Mutations in a nanobody against bacterial GDP-mannose pyrophosphatase

This site on bacterial GDP-mannose pyrophosphatase posed a problem of mixed chemistry. Its strands carried aromatic and aliphatic side chains alongside a lysine and a histidine, with acidic residues nearby. A binder had to cover the nonpolar surface without leaving polar groups buried and unpaired.

Target sequence: MNKAIVNHTALIRKGRVFDFYAENVTLPNGVTMDMEVIRHPGAAAIVAVLDDGRILLLKQYRHAVGGFIWEIPAGTLDPGEDVDTCAARELTEETGYTAGQIEKLAEILPLPAYSDERIYLYLATGLSLAEQNLDEDELLFVHPVALSDALGMVADGTIQDAKTIAGLHLAAARLVKPENVQR

Starting nanobody: DVQLVESGGGLVQPGGSLRLSCAYSGSNIRFDFVDWYRQAPGKERELVAGIQSRDYADADSTNYADSVKGRFTISRDSAKNTVYLQMNSLKPEDTAVYYCNAILLQGSKASEYWGQGTQVTVSS

The predicted pose of the binder on its target:
């Protein structure tokens, strides 16, 4: 089975973060149709764990959902930026902490039905306080929360953000193992 | 200037009830994300309950820590600029200073406010 053939691509709108296209495609089954596609540079998201086991959650404003929601720190890759570098940079910019260790947990596709966005999930430990550096339009507040309480907030629907749900569960699995097993 | 003031704390026996209030002052301001936190001696501050209003919803959404579900109820009276925490079936483990936290937008800026705290003591 071959991939779809892109017959024509039209830029509908160049956004601040992503670009919106209309593409005429012939799918591998021979059907030709128009599809709307968002092209996104990608993002890193970080589960950052304090020495006492609390994680750094954010109350972050998201206009698209009409208010503040709970999220882990995350940010969009700069052009040409390595994903590990983006994770470290975004953690410090949004929370004011630097990590002594940072490791990849997973890659996720949050919205593959219409976006190619890929989010790289990280676990950060060995945190040290530095300086926060928020953009003027970033509306967020840092709230350390015990990991067990955060998982409870996922279970009761308080945390609804997909990358946060995935990151918290993957981090919880990793943290239970590593203290008794190296790697 | 906006100020958050907690009240309603006190000494109560196990199994008793208290109602905490978080009142705010200020003109042309509405809190859309209000939480109650608590901090016991020697422990970190922990989230207890939250209430949020959304542009797309008819009613507020609420959430509770597992330790208080079924015993505590958060509610809002917008006419009085007040958020309440009704605490029933109180246990010694609920002893803490309770803090109100609120976030609001004013123009293009968000500001976070904390109250001074109110003591709740559950003891014989």
């Amino acid at each position: 089975m071959n991939k779809a053939i892109v017959n024509h691509t039209a830029l509908i709108r160049k956004g601040r973060v992503f670009d919106f296209y209309a593409e005429n495609v012939t799918l591998p089954n021979g059907v030709t149709m128009d599809m709307e596609v968002i092209r996104h540079p990608g993002a890193a998201a970080i589960v950052a764990v304090l020495d006492d086991g609390r994680i750094l959650l954010l109350k972050q404003y998201r206009h698209a959902v009409g208010g503040f929601i709970w999220e882990i720190p995350a940010g969009t890759l700069d052009p040409g930026e390595d994903v590990d570098t983006c994770a470290a940079r975004e953690l410090t910019e949004e929370t004011g902490y630097t990590a002594g260790q940072i490791e990849k947990l997973a890659e996720i596709l949050p919205l593959p039905a219409y976006s190619d966005e890929r989010i790289y999930l990280y676990l950060a430990t060995g945190l040290s306080l530095a300086e926060q550096n928020l953009d003027e339009d970033e509306l967020l507040f840092v709230h350390p929360v015990a990991l067990s309480d955060a998982l409870g907030m996922v279970a009761d629907g308080t945390i609804q953000d997909a990358k946060t749900i995935a990151g918290l569960h993957l981090a919880a699995a990793r943290l239970v193992k590593p203290e008794n097993v190296q790697r | 200037d906006v100020q958050l003031v907690e009240s309603g704390g006190g000494l109560v026996q196990p199994g008793g009830s208290l109602r905490l209030s978080c009142a705010y002052s200020g003109s042309n301001i509405r809190f859309d994300f209000v939480d109650w936190y608590r901090q016991a001696p020697g422990k970190e501050r922990e989230l207890v309950a939250g209430i949020q209003s959304r542009d797309y919803a008819d009613a507020d959404s609420t959430n509770y820590a597992d330790s208080v579900k079924g015993r505590f109820t958060i509610s809002r009276d917008s006419a009085k600029n007040t958020v309440y925490l009704q605490m029933n079936s109180l246990k010694p483990e609920d002893t803490a200073v309770y803090y109100c936290n609120a976030i609001l937008l004013q123009g293009s800026k968000a500001s976070e406010y904390w109250g001074q705290g109110t003591q709740v003591t559950v003891s014989s």

All structures and binding effects described here, however plausible, were computed and not measured. Numbering ran sequentially along each chain, without an antibody scheme. Every mutation was in the binder, and each candidate was compared with its parent, the best design up to that point.

Candidate p.Asn101Leu/Ser111Ala, in CDR3, was predicted to destabilize the complex severely, and no reliable binding mode emerged. Binder Asn101 had hydrogen-bonded to target Lys59, whereas Ser111 had only grazed target Phe141. Leucine could not accept that bond, a plausible cost beside a charged amine, although the two mutations were not separated.

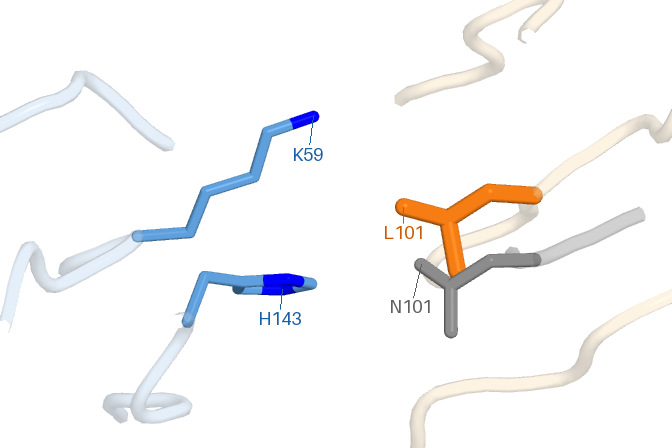
Close-up of p.Asn101Leu with target Lys59 and His143, showing the old side chain in gray, the new one in orange and target residues in blue. Dashes in these pictures mark polar contacts in a single prediction; only those that persist from model to model count as bonds in the text.

Candidate p.Phe33Leu/Leu105Val was predicted to improve binding and became the parent. In CDR1, Phe33 had rested against target Lys59, Phe68, Ile69 and Trp70; Leu33 kept only Phe68. In CDR3, Val105 gave up a marginal contact with target Tyr61. Elsewhere, binder Gln52 and Arg54 gained hydrogen bonds to the backbone of target Phe68 and Val65, respectively, and binder Asn63 gained one to target Thr158. Binder Tyr37 lost its contacts with target His143, while binder Glu44 no longer sat near the like-charged target Asp52. The smaller side chains may have let the nanobody settle with CDR2 better engaged.

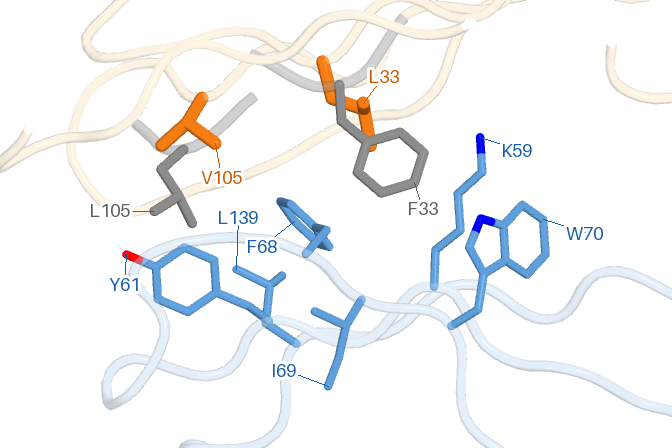
Mutations p.Phe33Leu/Leu105Val with target Lys59, Tyr61, Phe68, Ile69, Trp70 and Leu139.

With p.Gln52Leu/Ala110Trp, the nanobody was expected to be a much weaker binder, and its placement became uncertain. Leucine removed the CDR2 amide that had bonded to the backbone of target Phe68. Tryptophan may also have crowded the spot where CDR3 Ala110 had met target Leu139.

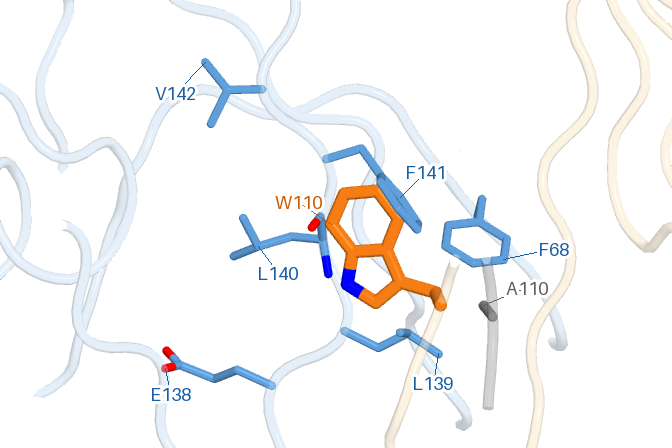
Mutation p.Ala110Trp, overlaid on the parent's pose, with target Phe68 and Glu138 through Val142.

Candidate p.Phe31Leu/Ala110Gly was predicted to impair binding greatly and gave no dependable complex. Binder Phe31, in CDR1, had lain against target Phe68, and Ala110 against target Leu139. Both mutations reduced nonpolar surface, and glycine might also have loosened CDR3.

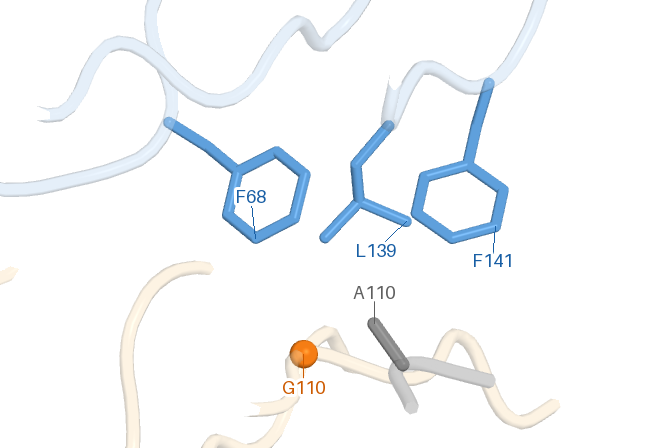
Mutation p.Ala110Gly with target Phe68, Leu139 and Phe141.

The pair p.Asp32Phe/Tyr56Arg was predicted to stabilize the complex and was carried forward. In CDR1, Asp32 had made no lasting contact, but Phe32 nestled against target Tyr61 and Phe68. In CDR2, position 56 merely brushed target His63 before and after. The new aromatic packing was the likelier source of the gain, apparently outweighing a lost hydrogen bond from binder Arg54 to the backbone of target Val65.

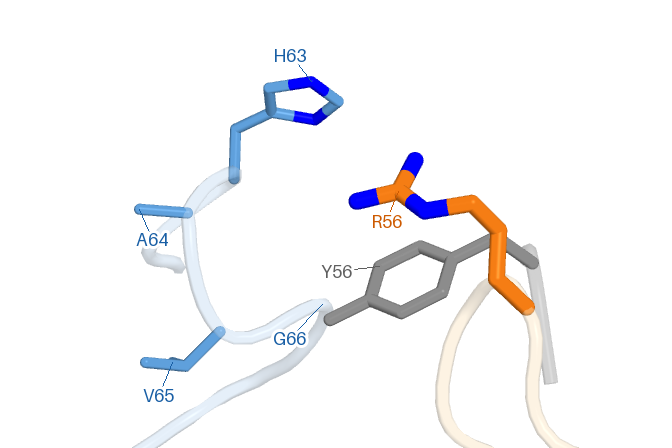
Mutation p.Tyr56Arg with target His63, Ala64, Val65 and Gly66.

Candidate p.Arg54His/Ile103Trp was expected to be a far weaker binder and could not be placed reliably. In CDR2, Arg54 had only skimmed target Val65 through Ile69, whereas CDR3 Ile103 had fitted against target Lys59, Phe68 and Phe141. An indole may have been too large for that space.

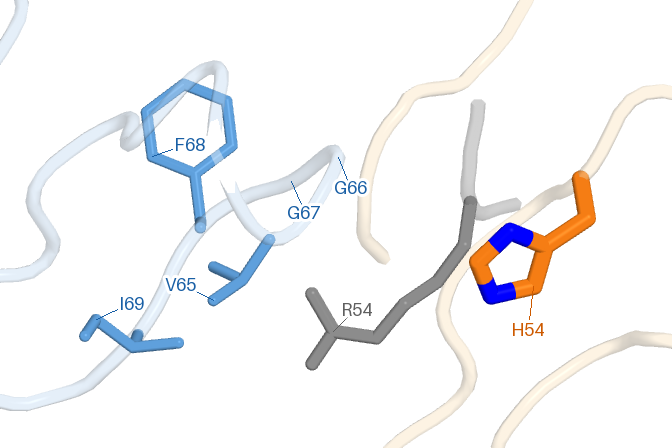
Mutation p.Arg54His, overlaid on the parent's pose, with target Val65 through Ile69.

For p.Asp55Tyr/Glu112Asn, the prediction was a strongly destabilized complex with no clear geometry. In CDR2, Asp55 had hydrogen-bonded to target Tyr61 and lain against target Gly66, bonding backbone to backbone. In CDR3, Glu112 had packed against target Phe141 and His143 and hydrogen-bonded to the histidine. Losing either carboxylate could have mattered, and asparagine may have been too short to replace glutamate.

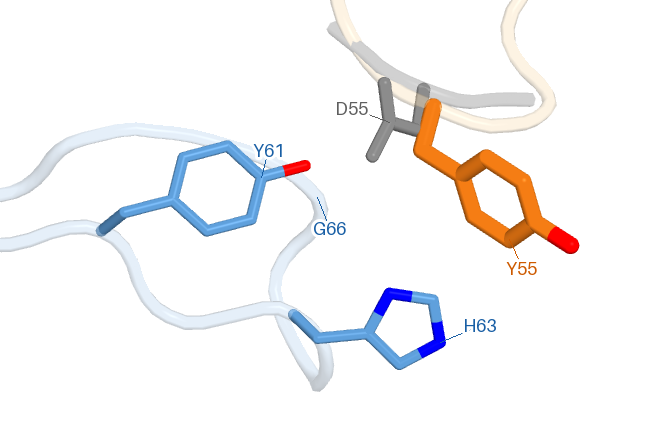
Mutation p.Asp55Tyr with target Tyr61, His63 and Gly66.

Candidate p.Arg54Gly/Glu112Trp was predicted to impair binding severely, leaving no trustworthy structure. Tryptophan offered a ring to target Phe141 but lacked the carboxylate that had partnered target His143. Glycine replaced a lightly contacting arginine and may have made CDR2 more flexible.

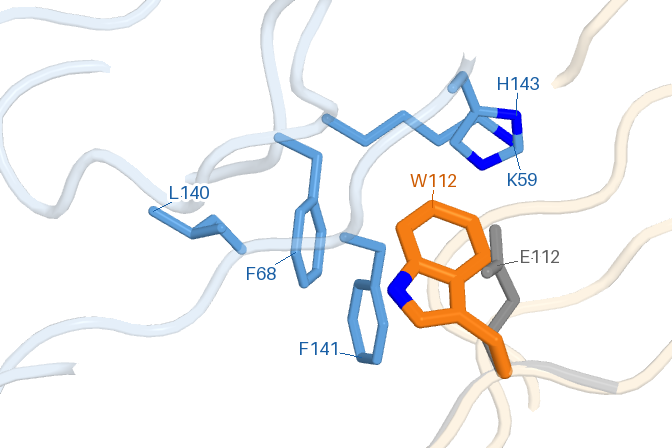
Mutation p.Glu112Trp, overlaid on the parent's pose, with target Lys59, Phe68, Leu140, Phe141 and His143.

Introducing p.Arg54Leu/Glu112Ala was expected to give a much weaker binder, and its orientation was unresolved. Alanine could neither hydrogen-bond to target His143 nor offer much surface to target Phe141. That seemed costlier than losing the glancing contacts of binder Arg54, though the effects were not isolated.

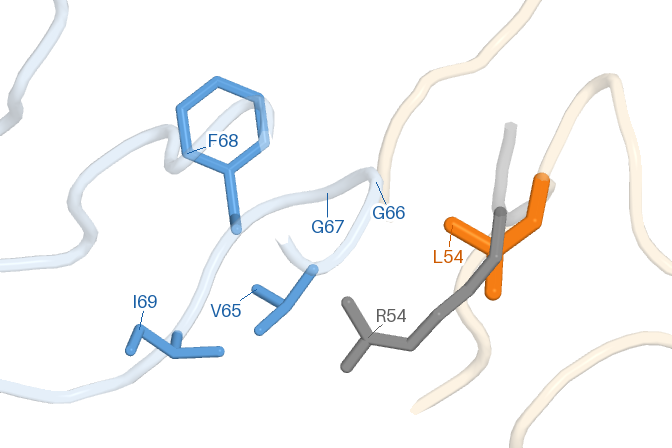
Mutation p.Arg54Leu, overlaid on the parent's pose, with target Val65 through Ile69.

Candidate p.Arg54His/Asp55Tyr was predicted to impair binding, though less drastically. Binder His54 packed against target Gly66 and hydrogen-bonded to its backbone. Binder Tyr55 kept the Gly66 contacts and reached target His63, but lost the bond to target Tyr61, while binder Leu33 lost its packing against target Phe68. The new contacts apparently did not repay these losses. Because both mutations allowed a defined complex here, their earlier partners, Trp103 and Asn112, became the likelier causes of those larger setbacks.

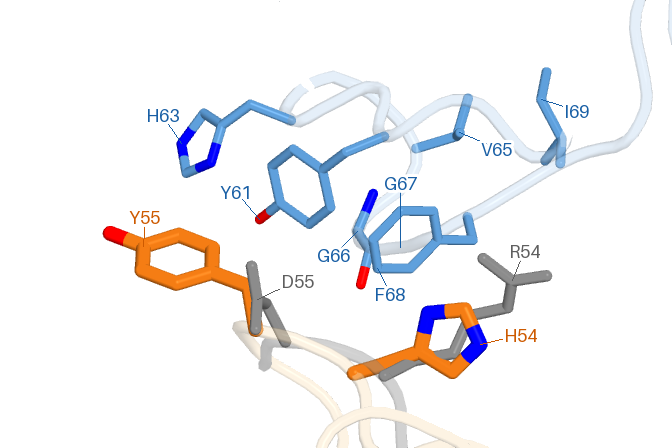
Mutations p.Arg54His/Asp55Tyr with target Tyr61, His63 and Val65 through Ile69.

The combination p.Arg54Gly/Glu112Leu was predicted to destabilize the complex greatly and yielded no convincing arrangement. Leucine retained nonpolar bulk for target Phe141 but could not hydrogen-bond to target His143. This suggested that packing alone was insufficient at binder position 112, although the accompanying glycine clouded the inference.

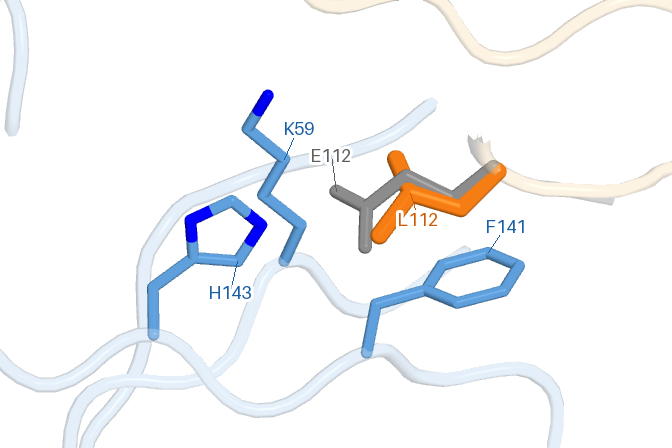
Mutation p.Glu112Leu, overlaid on the parent's pose, with target Lys59, Phe141 and His143.

Candidate p.Arg54Gln/Asp55Asn was expected to be a weaker binder. Its Gln54 only grazed target Gly66, and its Asn55 still rested on that glycine but made neither of the aspartate's hydrogen bonds. Packing was also lost between binder Phe32 and target Tyr61, and between binder Gln52 and target Gly67. Even a similarly sized amide thus seemed a poor substitute for Asp55.

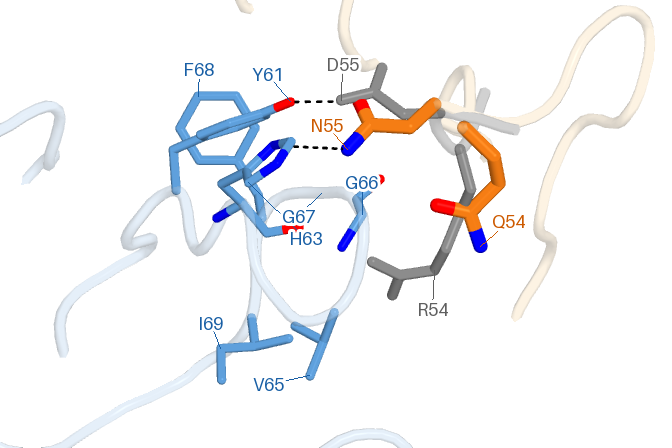
Mutations p.Arg54Gln/Asp55Asn with target Tyr61, His63 and Val65 through Ile69.

With p.Phe32His/Glu112Tyr, binding was predicted to be greatly impaired, and no credible complex formed in the models. The more polar histidine probably suited target Tyr61 and Phe68 less well than phenylalanine had. Tyrosine put a rigid ring where glutamate had bonded to target His143. Either change could have been responsible.

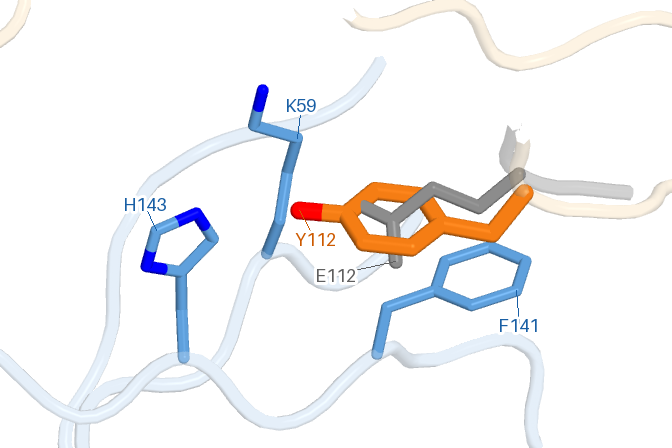
Mutation p.Glu112Tyr with target Lys59, Phe141 and His143.

Candidate p.Val105Lys/Ala110Val, in CDR3, was expected to be a stronger binder and replaced the parent. Position 105 made no persistent contact with either side chain. Val110 met target Leu139 as alanine had, perhaps filling the space more fully. In the binder framework, Tyr37 gained a hydrogen bond to target Lys59 and Trp114 gained packing against target His143, although Glu44 again approached target Asp52. A small shift across the interface may have helped, but neither mutation could be credited alone.

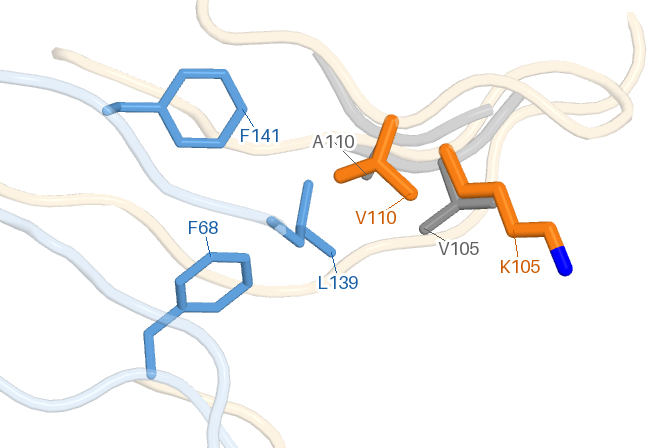
Mutations p.Val105Lys/Ala110Val with target Phe68, Leu139 and Phe141.

Candidate p.Ser53Gly/Ile103Leu was predicted to destabilize the complex severely and had no well-defined placement. In CDR2, Ser53 had scarcely reached target Gly66, while binder Ile103 had packed against target Lys59, Phe68 and Phe141. Altered branching or a looser loop might have contributed, but the contacts did not explain so large an effect.

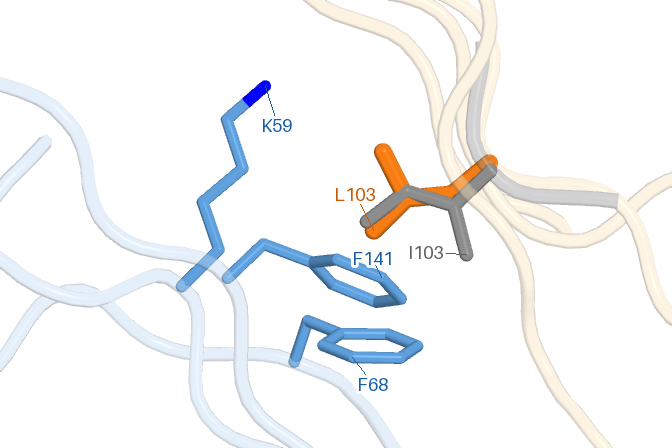
Mutation p.Ile103Leu, overlaid on the parent's pose, with target Lys59, Phe68 and Phe141.

The best design overall carried p.Asp32Phe/Phe33Leu/Tyr56Arg/Leu105Lys/Ala110Val. It had a confidently modelled interface and was expected to be a much stronger binder than the starting nanobody.

Final sequence: DVQLVESGGGLVQPGGSLRLSCAYSGSNIRFFLVDWYRQAPGKERELVAGIQSRDRADADSTNYADSVKGRFTISRDSAKNTVYLQMNSLKPEDTAVYYCNAILKQGSKVSEYWGQGTQVTVSS

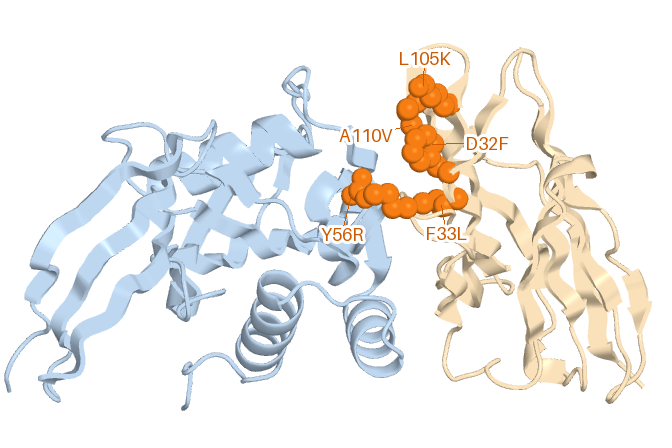
The whole final complex, with the target in pale blue, the binder in pale orange and side chains that differ from the start as orange spheres.

Taken together, the predictions favored closely fitted nonpolar side chains on the binder: aromatic Phe32 against target Tyr61 and Phe68, Leu33 against the same Phe68, Ile103 among target Lys59, Phe68 and Phe141, compact Val110 on target Leu139, and Trp114 on target His143. They also favored keeping polar partners around this patch. Binder Asp35 formed a salt bridge with target Lys59, supported by hydrogen bonds from binder Tyr37 and Asn101. Binder Glu112 bonded to target His143, binder Asp55 to target Tyr61, and binder Gln52 and Arg54 to the backbone of target Phe68. Since mutations came in pairs, preferences at single positions remained inferences. Within that limit, the predictions argued against removing these polar partners, reshaping Ile103, placing tryptophan at position 110, or introducing glycine into the binder's contacting loops.